A histidine stood out at this site, a polar ring on a target helix with an arginine beside it and nonpolar side chains nearby. The target was a helix-turn-helix transcriptional regulator from a Deltaproteobacteria bacterium, possibly a single domain of it, and the binder was a helical minibinder of 76 residues. All structures and binding effects here came from computation rather than measurement.

Target sequence: MTAFEGVPPIHRLFGIRLIGLRHAAGLTQAALAAKAGLDPDDLARLEAGVGEPTIETVAVLAEALNVRPVELVRDDEDPAKILGDLLKRVSPEQRKEMIAAIEATLGARGKGKN

Starting binder: SEEFKKEVEETVEMYGKAIEFAINARKEAKEEIKNAESEEEREEAERAYKIAGSLLPDLENARRIYLEAAREALNQ

The predicted pose of the binder on its target:
């Protein structure tokens, strides 16, 4: 008997995925909580795997992290693989692409001519 | 219940594996900084070292919070 019909249970790796994606985005717990409109204590519990987030909570976290919701709720992966893949997201190639995109389209925010 | 106990054990194990990965990744990155043959390799290794190091306290804290919550649930 599930609490939510049509909504699959959140995999126990949700907390690890959340921590990894937050670090890949360069955000502290406080910054992500503020960006997602969540209480920092609620975010800490979610990252610890305590309780199940609602569909709305998954959606606001995905939006705040700029990822698809499926990236937060995937199952059947090894924790080491999850964190390894996230560490690779900050590879020199990804860093180079991110810097180029910022400079070309957004203007180097940290270097702004203002 | 036995189902709850099994879930607790598996969750703690998953955080333990993530913690072990972060420890090893940090250790490996430290060796890569030491052995880097180019500035690019060194910068990449330094970034990996920093990220793995920042992951570790959050993962350890998450495991601790989970265990505290599990102990509270068992005492009710």
């Amino acid at each position: 008997m599930t609490a939510f019909e049509g909504v699959p249970p959140i995999h126990r790796l949700f907390g690890i995925r959340l921590i990894g994606l937050r670090h890949a985005a360069g955000l502290t717990q406080a910054a992500l909580a503020a960006k997602a409109g969540l209480d920092p204590d609620d975010l800490a519990r979610l990252e610890a795997g305590v309780g199940e987030p609602t569909i709305e909570t998954v959606a606001v976290l995905a939006e705040a992290l700029n990822v698809r919701p499926v990236e937060l709720v995937r199952d059947d992966e090894d924790p080491a693989k999850i964190l390894g893949d996230l560490l690779k997201r900050v590879s020199p190639e990804q860093r180079k692409e991110m810097i180029a995109a910022i400079e070309a389209t957004l203007g180097a925010r940290g270097k702004g001519k203002n | 219940s036995e189902e709850f106990k099994k879930e607790v054990e598996e969750t703690v194990e998953m955080y333990g594996k993530a913690i072990e990965f972060a420890i090893n990744a940090r250790k490996e990155a430290k060796e890569e900084i030491k052995n880097a043959e180019s500035e690019e390799e060194r910068e990449e290794a330094e970034r990996a070292y920093k990220i793995a190091g920042s992951l570790l306290p959050d993962l350890e804290n998450a495991r601790r919070i989970y265990l505290e919550a599990a102990r509270e649930a068992l005492n009710q």

## Candidate 1

D to E at position 58 was expected to weaken binding. On the binder's second helix, D58 had formed a salt bridge with target R22 and a hydrogen bond with that histidine, H23. The variant could not be placed confidently. Glutamate kept the charge, so its extra length may have been the problem.

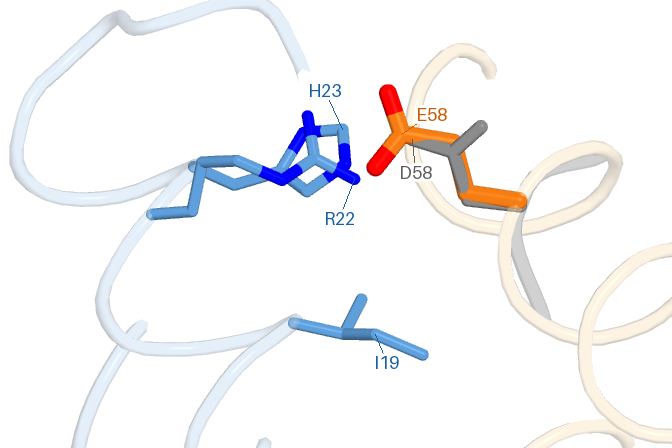
D to E at position 58, overlaid on the earlier pose near target R22 and H23, with the old side chain gray, the new one orange and target residues blue. Here and below, any dashes link polar atoms that lie close in one sampled model; the description keeps to bonds found in a majority of the models.

## Candidate 2

M to I at position 14 with R to Q at position 47 gave far better predicted binding than the starting design. On the first helix, I14 kept methionine's contacts with target R12 and P79 but lost L13. Binder R47 had sat near the like charge of target R95, whereas Q47 lay against R95, K96 and I99, trading a backbone hydrogen bond to V90 for one to K96. Binder K50 also reached target I99. Relief of repulsion was a plausible cause, though neither mutation was tested alone. Both were carried forward.

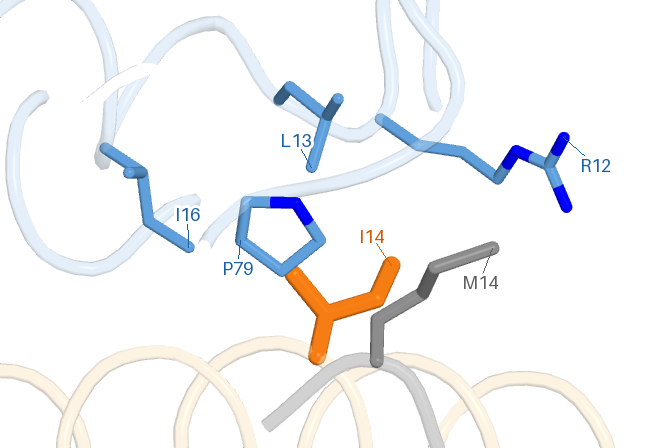
M to I at position 14, with target R12, L13, I16 and P79.

## Candidate 3

The mutant with K to Q at position 50 and I to V at position 65 was predicted to bind less avidly than the best design so far. Binder K50 had rested on target I99 and paired with E103, while neutral Q50 held no lasting contact. V65 still met target A48, making the lost salt bridge the likelier cause.

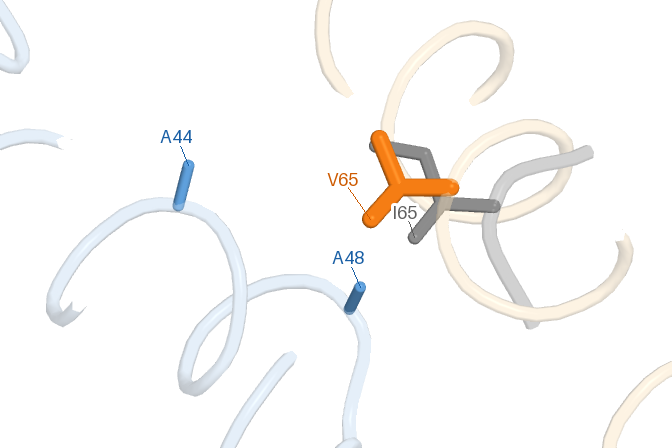
I to V at position 65, with target A44 and A48.

## Candidate 4

E to V at position 7 came out neutral for modelled binding and was not kept. The glutamate had only grazed target V7, and the valine only grazed target F4 and R12, so little appeared to be at stake in this design.

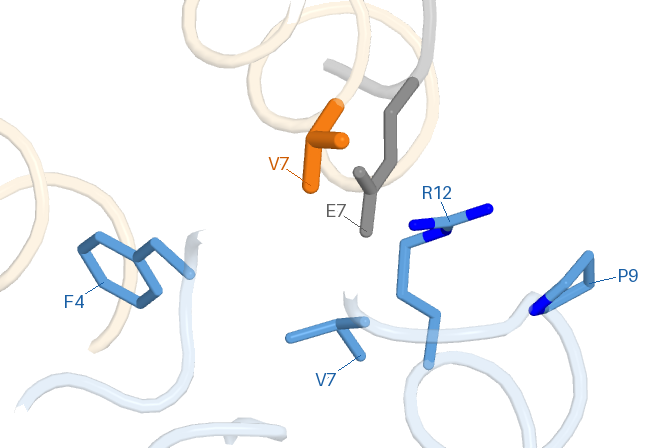
E to V at position 7, with target F4, V7, P9 and R12.

## Candidate 5

With Y to A at position 15 and F to I at position 21, computed affinity fell sharply. Binder Y15 had covered target I16 and A48 and hydrogen-bonded to the backbone of E47 and G49. Binder F21 had lain across target A80, L83, G84 and L87. With both rings gone, no reliable pose emerged.

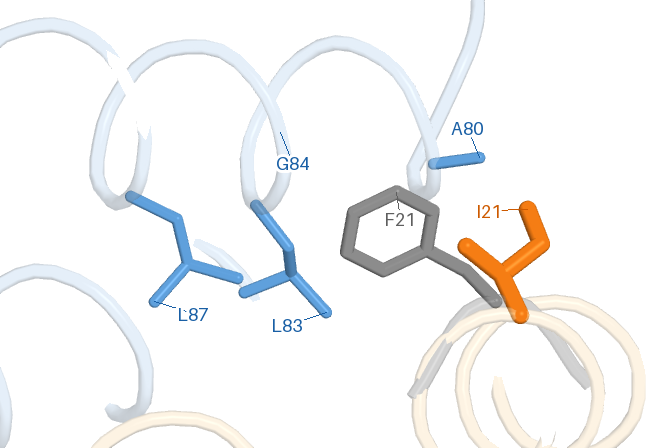
F to I at position 21, overlaid on the earlier pose near target A80, L83, G84 and L87.

## Candidate 6

A to S at position 69 was expected to improve binding, and it was carried forward. Late in the second helix, the alanine had touched target F4 and V50, while the serine touched only V50. The contacts did not explain the gain.

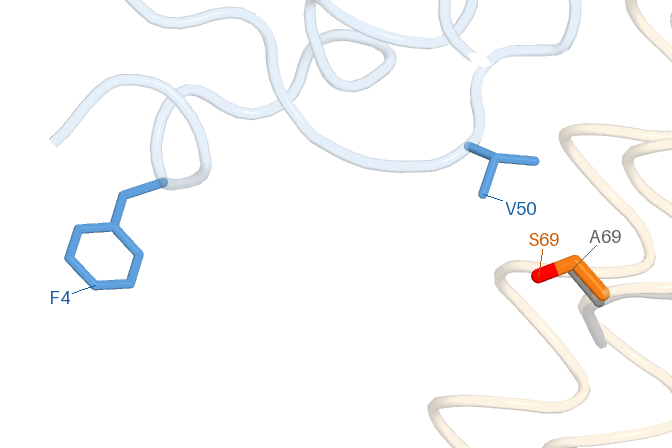
A to S at position 69, with target F4 and V50.

## Candidate 7

A to V at position 18, F to Y at position 21 and K to R at position 50 were together predicted to bind far worse than the best design so far. The original residues had met target I16, the patch around L83, and I99 and E103, respectively. The variant's placement was uncertain. Each replacement was larger, so crowding was possible at any of them.

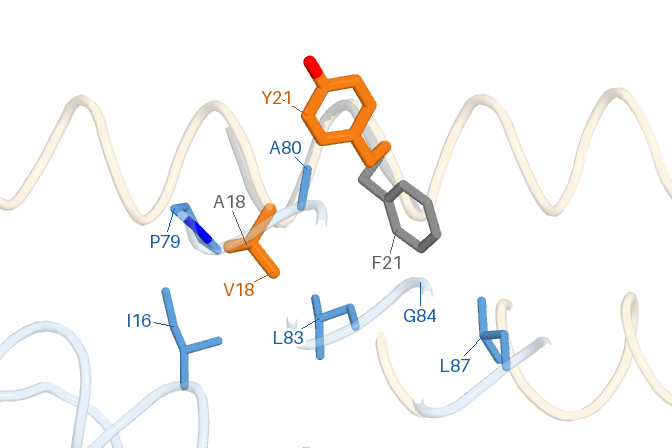
F to Y at position 21 and A to V at position 18, overlaid on the earlier pose near target I16, A80, L83 and L87.

## Candidate 8

The mutant with F to L at position 21 and L to W at position 59 was modelled as binding much less avidly. No dependable pose was found. Leucine offered less surface than phenylalanine to the target patch around L83, and tryptophan may have been too bulky where binder L59 had met target I19.

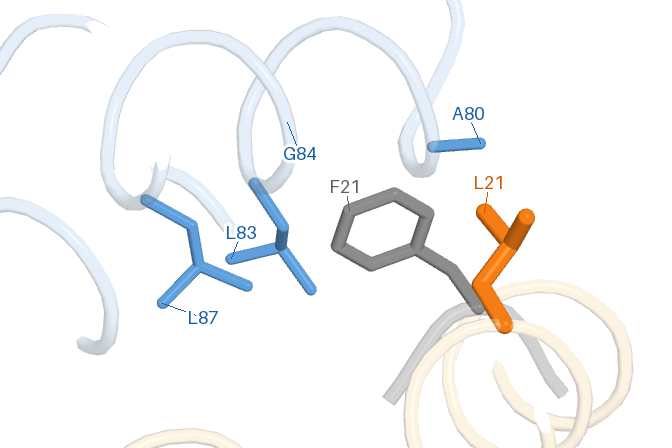
F to L at position 21, overlaid on the earlier pose near target A80, L83, G84 and L87.

## Candidate 9

F to N at position 21 was a heavy loser for predicted binding. This mutation alone left the binder without a convincing pose. A small polar amide was presumably a poor substitute for a flat ring lying over target G84 and its nonpolar neighbours.

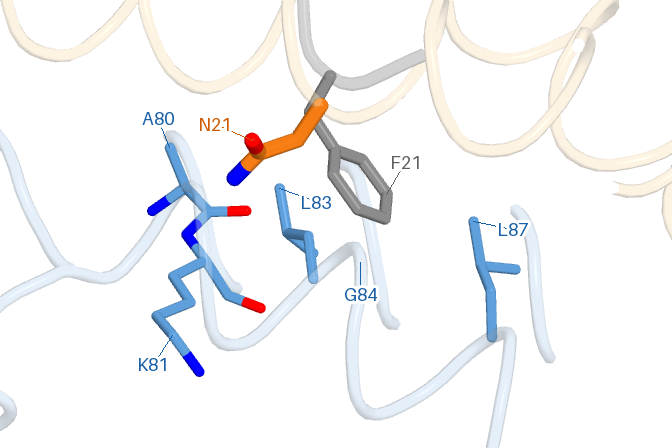
F to N at position 21, with target A80, L83, G84 and L87.

## Candidate 10

With F to L at position 4, A to E at position 48 and P to M at position 57, computed affinity rose, and all three were carried forward. None of the old residues had held a steady target contact, nor did L4. Binder E48 brushed target R95, and M57 brushed R109. Elsewhere, binder L55 gained target L83 and D58 packed against H23, while binder I51 lost target L87. Removing a proline may have steadied the second helix, but no mutation could be credited individually.

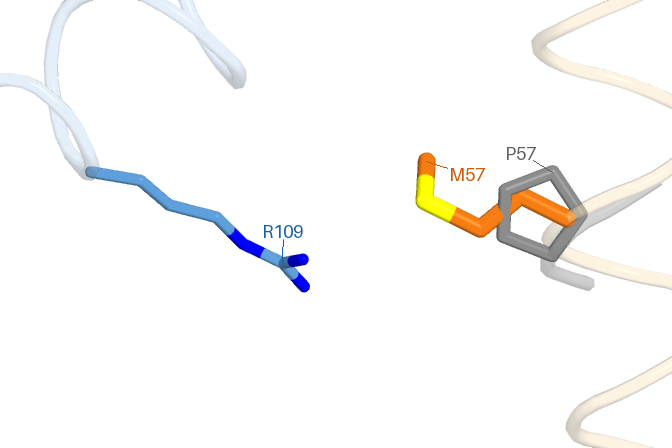
P to M at position 57, with target R109.

## Candidate 11

K to S at position 17 with Y to L at position 66 was expected to weaken binding greatly. Binder K17 had leaned on target P79, which serine scarcely reached. Y66 had spanned target A48 and V50, and leucine kept only V50. Binder S54 also lost its hydrogen bond to target H23, and D58 its packing there, suggesting effects beyond the shortened side chains.

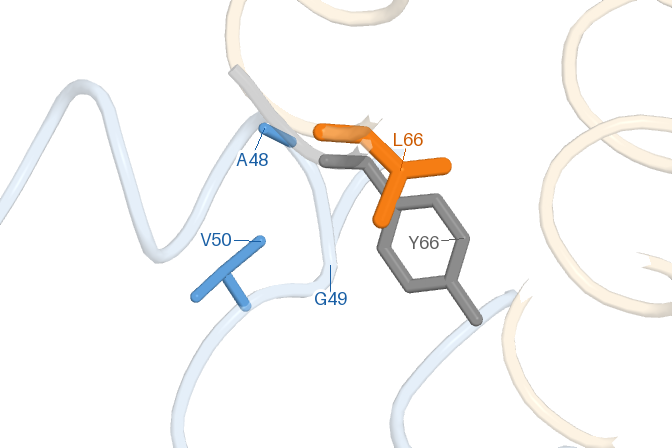
Y to L at position 66, with target A48, G49 and V50.

## Candidate 12

The variant with F to Y at position 21, I to T at position 51 and L to M at position 55 was judged far worse in modelled binding. The binder shifted, and Y21 had no stable partner. I51 had packed against target R95, M98 and I99, but the more polar threonine merely skimmed H23. M55 kept target H23 and lost L83, while binder K50 lost target I99 and E103. The shift obscured each mutation's share.

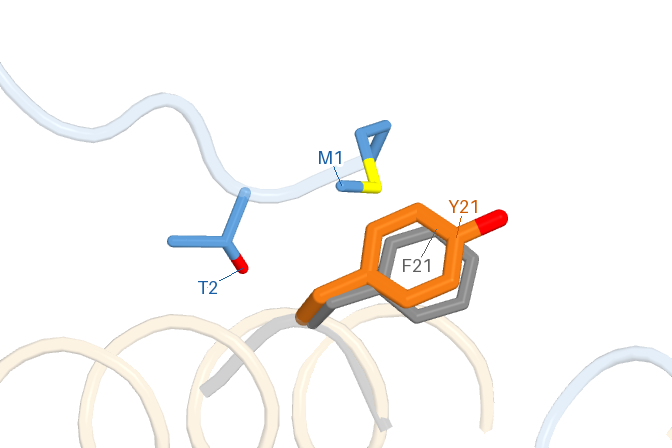
F to Y at position 21, with the old binder overlaid on the new pose near target M1 and T2.

## Candidate 13

The mutant with T to V at position 11 was predicted to bind about as well as the best design so far, and was not kept. These similarly shaped side chains both rested on target R12, so the hydroxyl seemed dispensable.

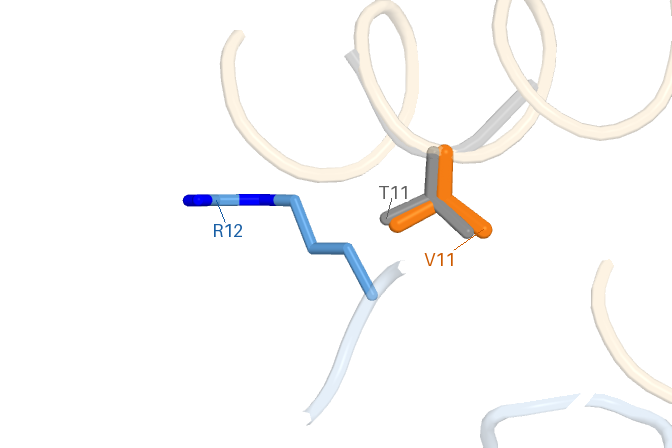
T to V at position 11, with target R12.

## Candidate 14

L to D at position 55 was a major setback for computed binding. The leucine had bridged target H23 and L83, and the variant had no trustworthy pose. Burying a carboxylate in that largely nonpolar space was probably costly.

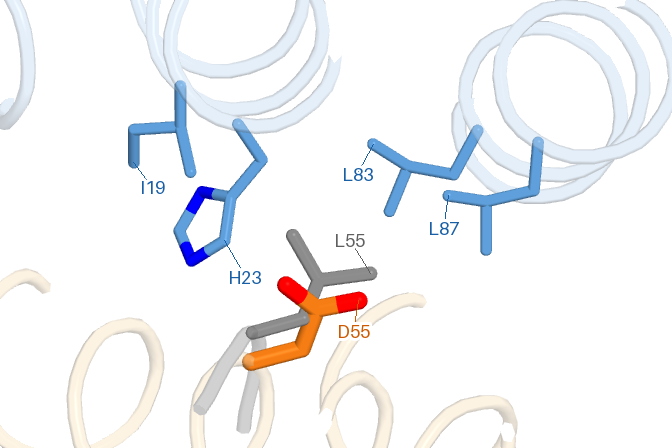
L to D at position 55, overlaid on the earlier pose near target I19, H23, L83 and L87.

## Candidate 15

With D to L at position 58, predicted affinity fell steeply. Leucine could supply neither the salt bridge to target R22 nor the hydrogen bond to H23, and its pose remained unresolved. Alongside the glutamate result, this suggested that both charge and reach mattered.

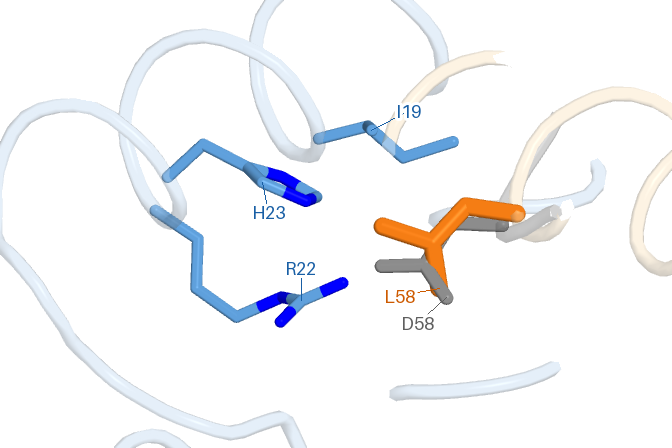
D to L at position 58, overlaid on the earlier pose near target R22 and H23.

## Candidate 16

E to I at position 7 was expected to weaken binding. Binder E7 now hydrogen-bonded to target H11, and isoleucine made no lasting contact, although binder L4, Y66 and A73 picked up target F4. That bond had been absent when valine was tried, which may explain the different outcomes.

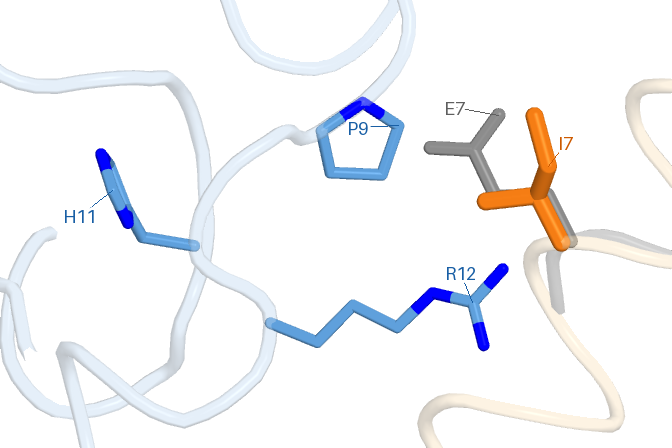
E to I at position 7, with target P9, H11 and R12.

## Candidate 17

Y to K at position 15, I to L at position 65 and S to Y at position 69 together gave far worse modelled binding. Lysine replaced the tyrosine's packing and hydrogen bonds with a bond to the backbone of target A48. Binder L65 added target A44 and R45, and Y69 added R45, but binder S54 and D58 loosened their hold on target H23. The new contacts apparently could not offset the losses.

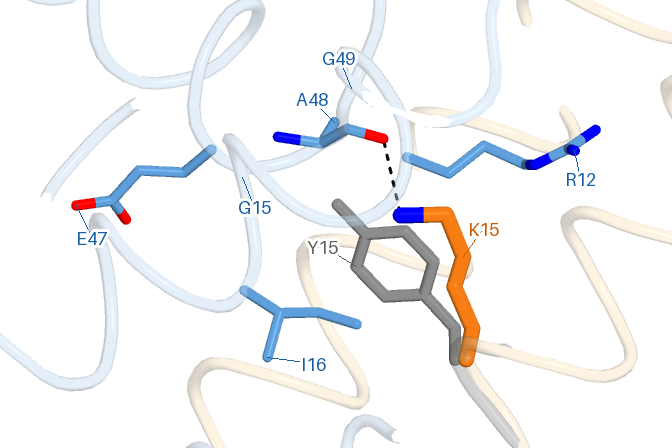
Y to K at position 15, with target I16, E47, A48 and G49.

## Candidate 18

The mutant with E to D at position 10 and F to Q at position 21 was predicted to bind far less avidly. The shorter aspartate lost the salt bridge and packing with target R12. Glutamine kept target A80 and L83 and hydrogen-bonded to the A80 backbone, but lost G84 and L87. Contacts with target H23 thinned again, and either mutation could have contributed.

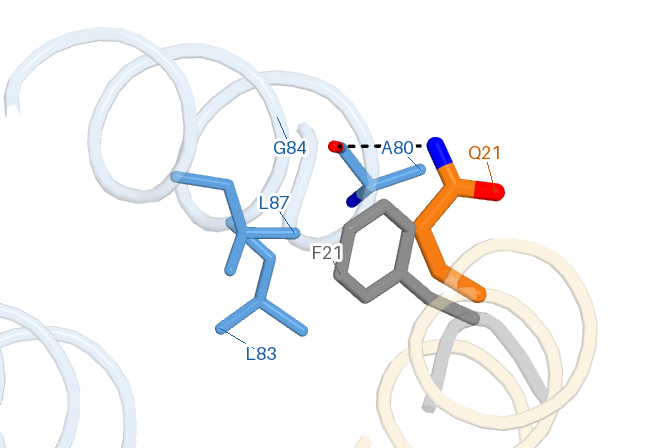
F to Q at position 21, with target A80, L83, G84 and L87.

## Candidate 19

E to I at position 7 with Q to N at position 47 was a loser for computed binding. Isoleucine touched target F4 but gave up the bond to H11. The shorter asparagine kept target I99 and lost R95. Since the isoleucine had already fared worse alone, the asparagine's effect was unclear.

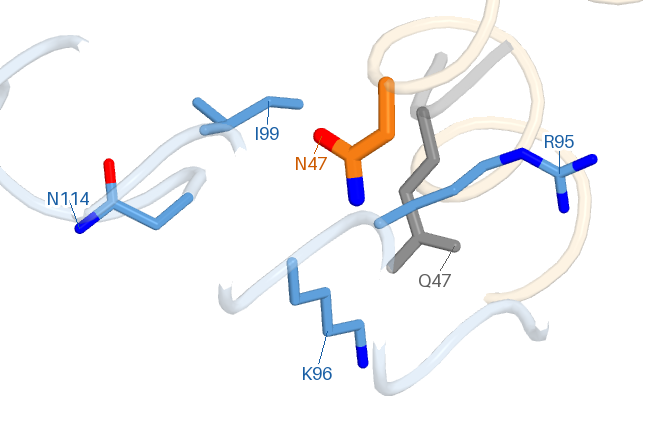
Q to N at position 47, with target R95, K96 and I99.

## The final design and the target's preferences

Candidate 10 was the best overall, with a confidently modelled interface and far better predicted binding than the start. It carried F to L at position 4, M to I at 14, R to Q at 47, A to E at 48, P to M at 57 and A to S at 69.

Final binder: SEELKKEVEETVEIYGKAIEFAINARKEAKEEIKNAESEEEREEAEQEYKIAGSLLMDLENARRIYLESAREALNQ

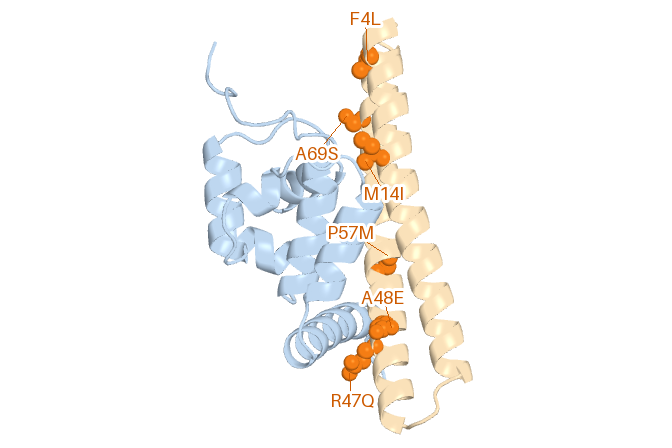
The whole final complex, with the target pale blue, the binder pale orange and side chains that differ from the start as orange spheres.

The predictions favored three binder residues most clearly: phenylalanine at 21 over target A80, L83, G84 and L87, leucine at 55 between target H23 and L83, and aspartate at 58 facing target R22 and H23. Every variant that replaced F21 fared far worse, though only asparagine was tested alone. A negative charge at 55 was disfavored, as was a longer or nonpolar side chain at 58.

Combined mutations gave weaker support for tyrosines at binder positions 15 and 66 around target A48, isoleucine at 51 against target M98 and I99, and neutral glutamine rather than arginine at 47 beside target R95. Binder K50 opposite target E103 and binder E10 opposite target R12 supplied complementary charges. Serine was preferred to alanine at binder position 69, and position 11 accepted threonine or valine. At position 7, the predictions favored keeping glutamate once it reached target H11, rather than trading that hydrogen bond for extra nonpolar contact.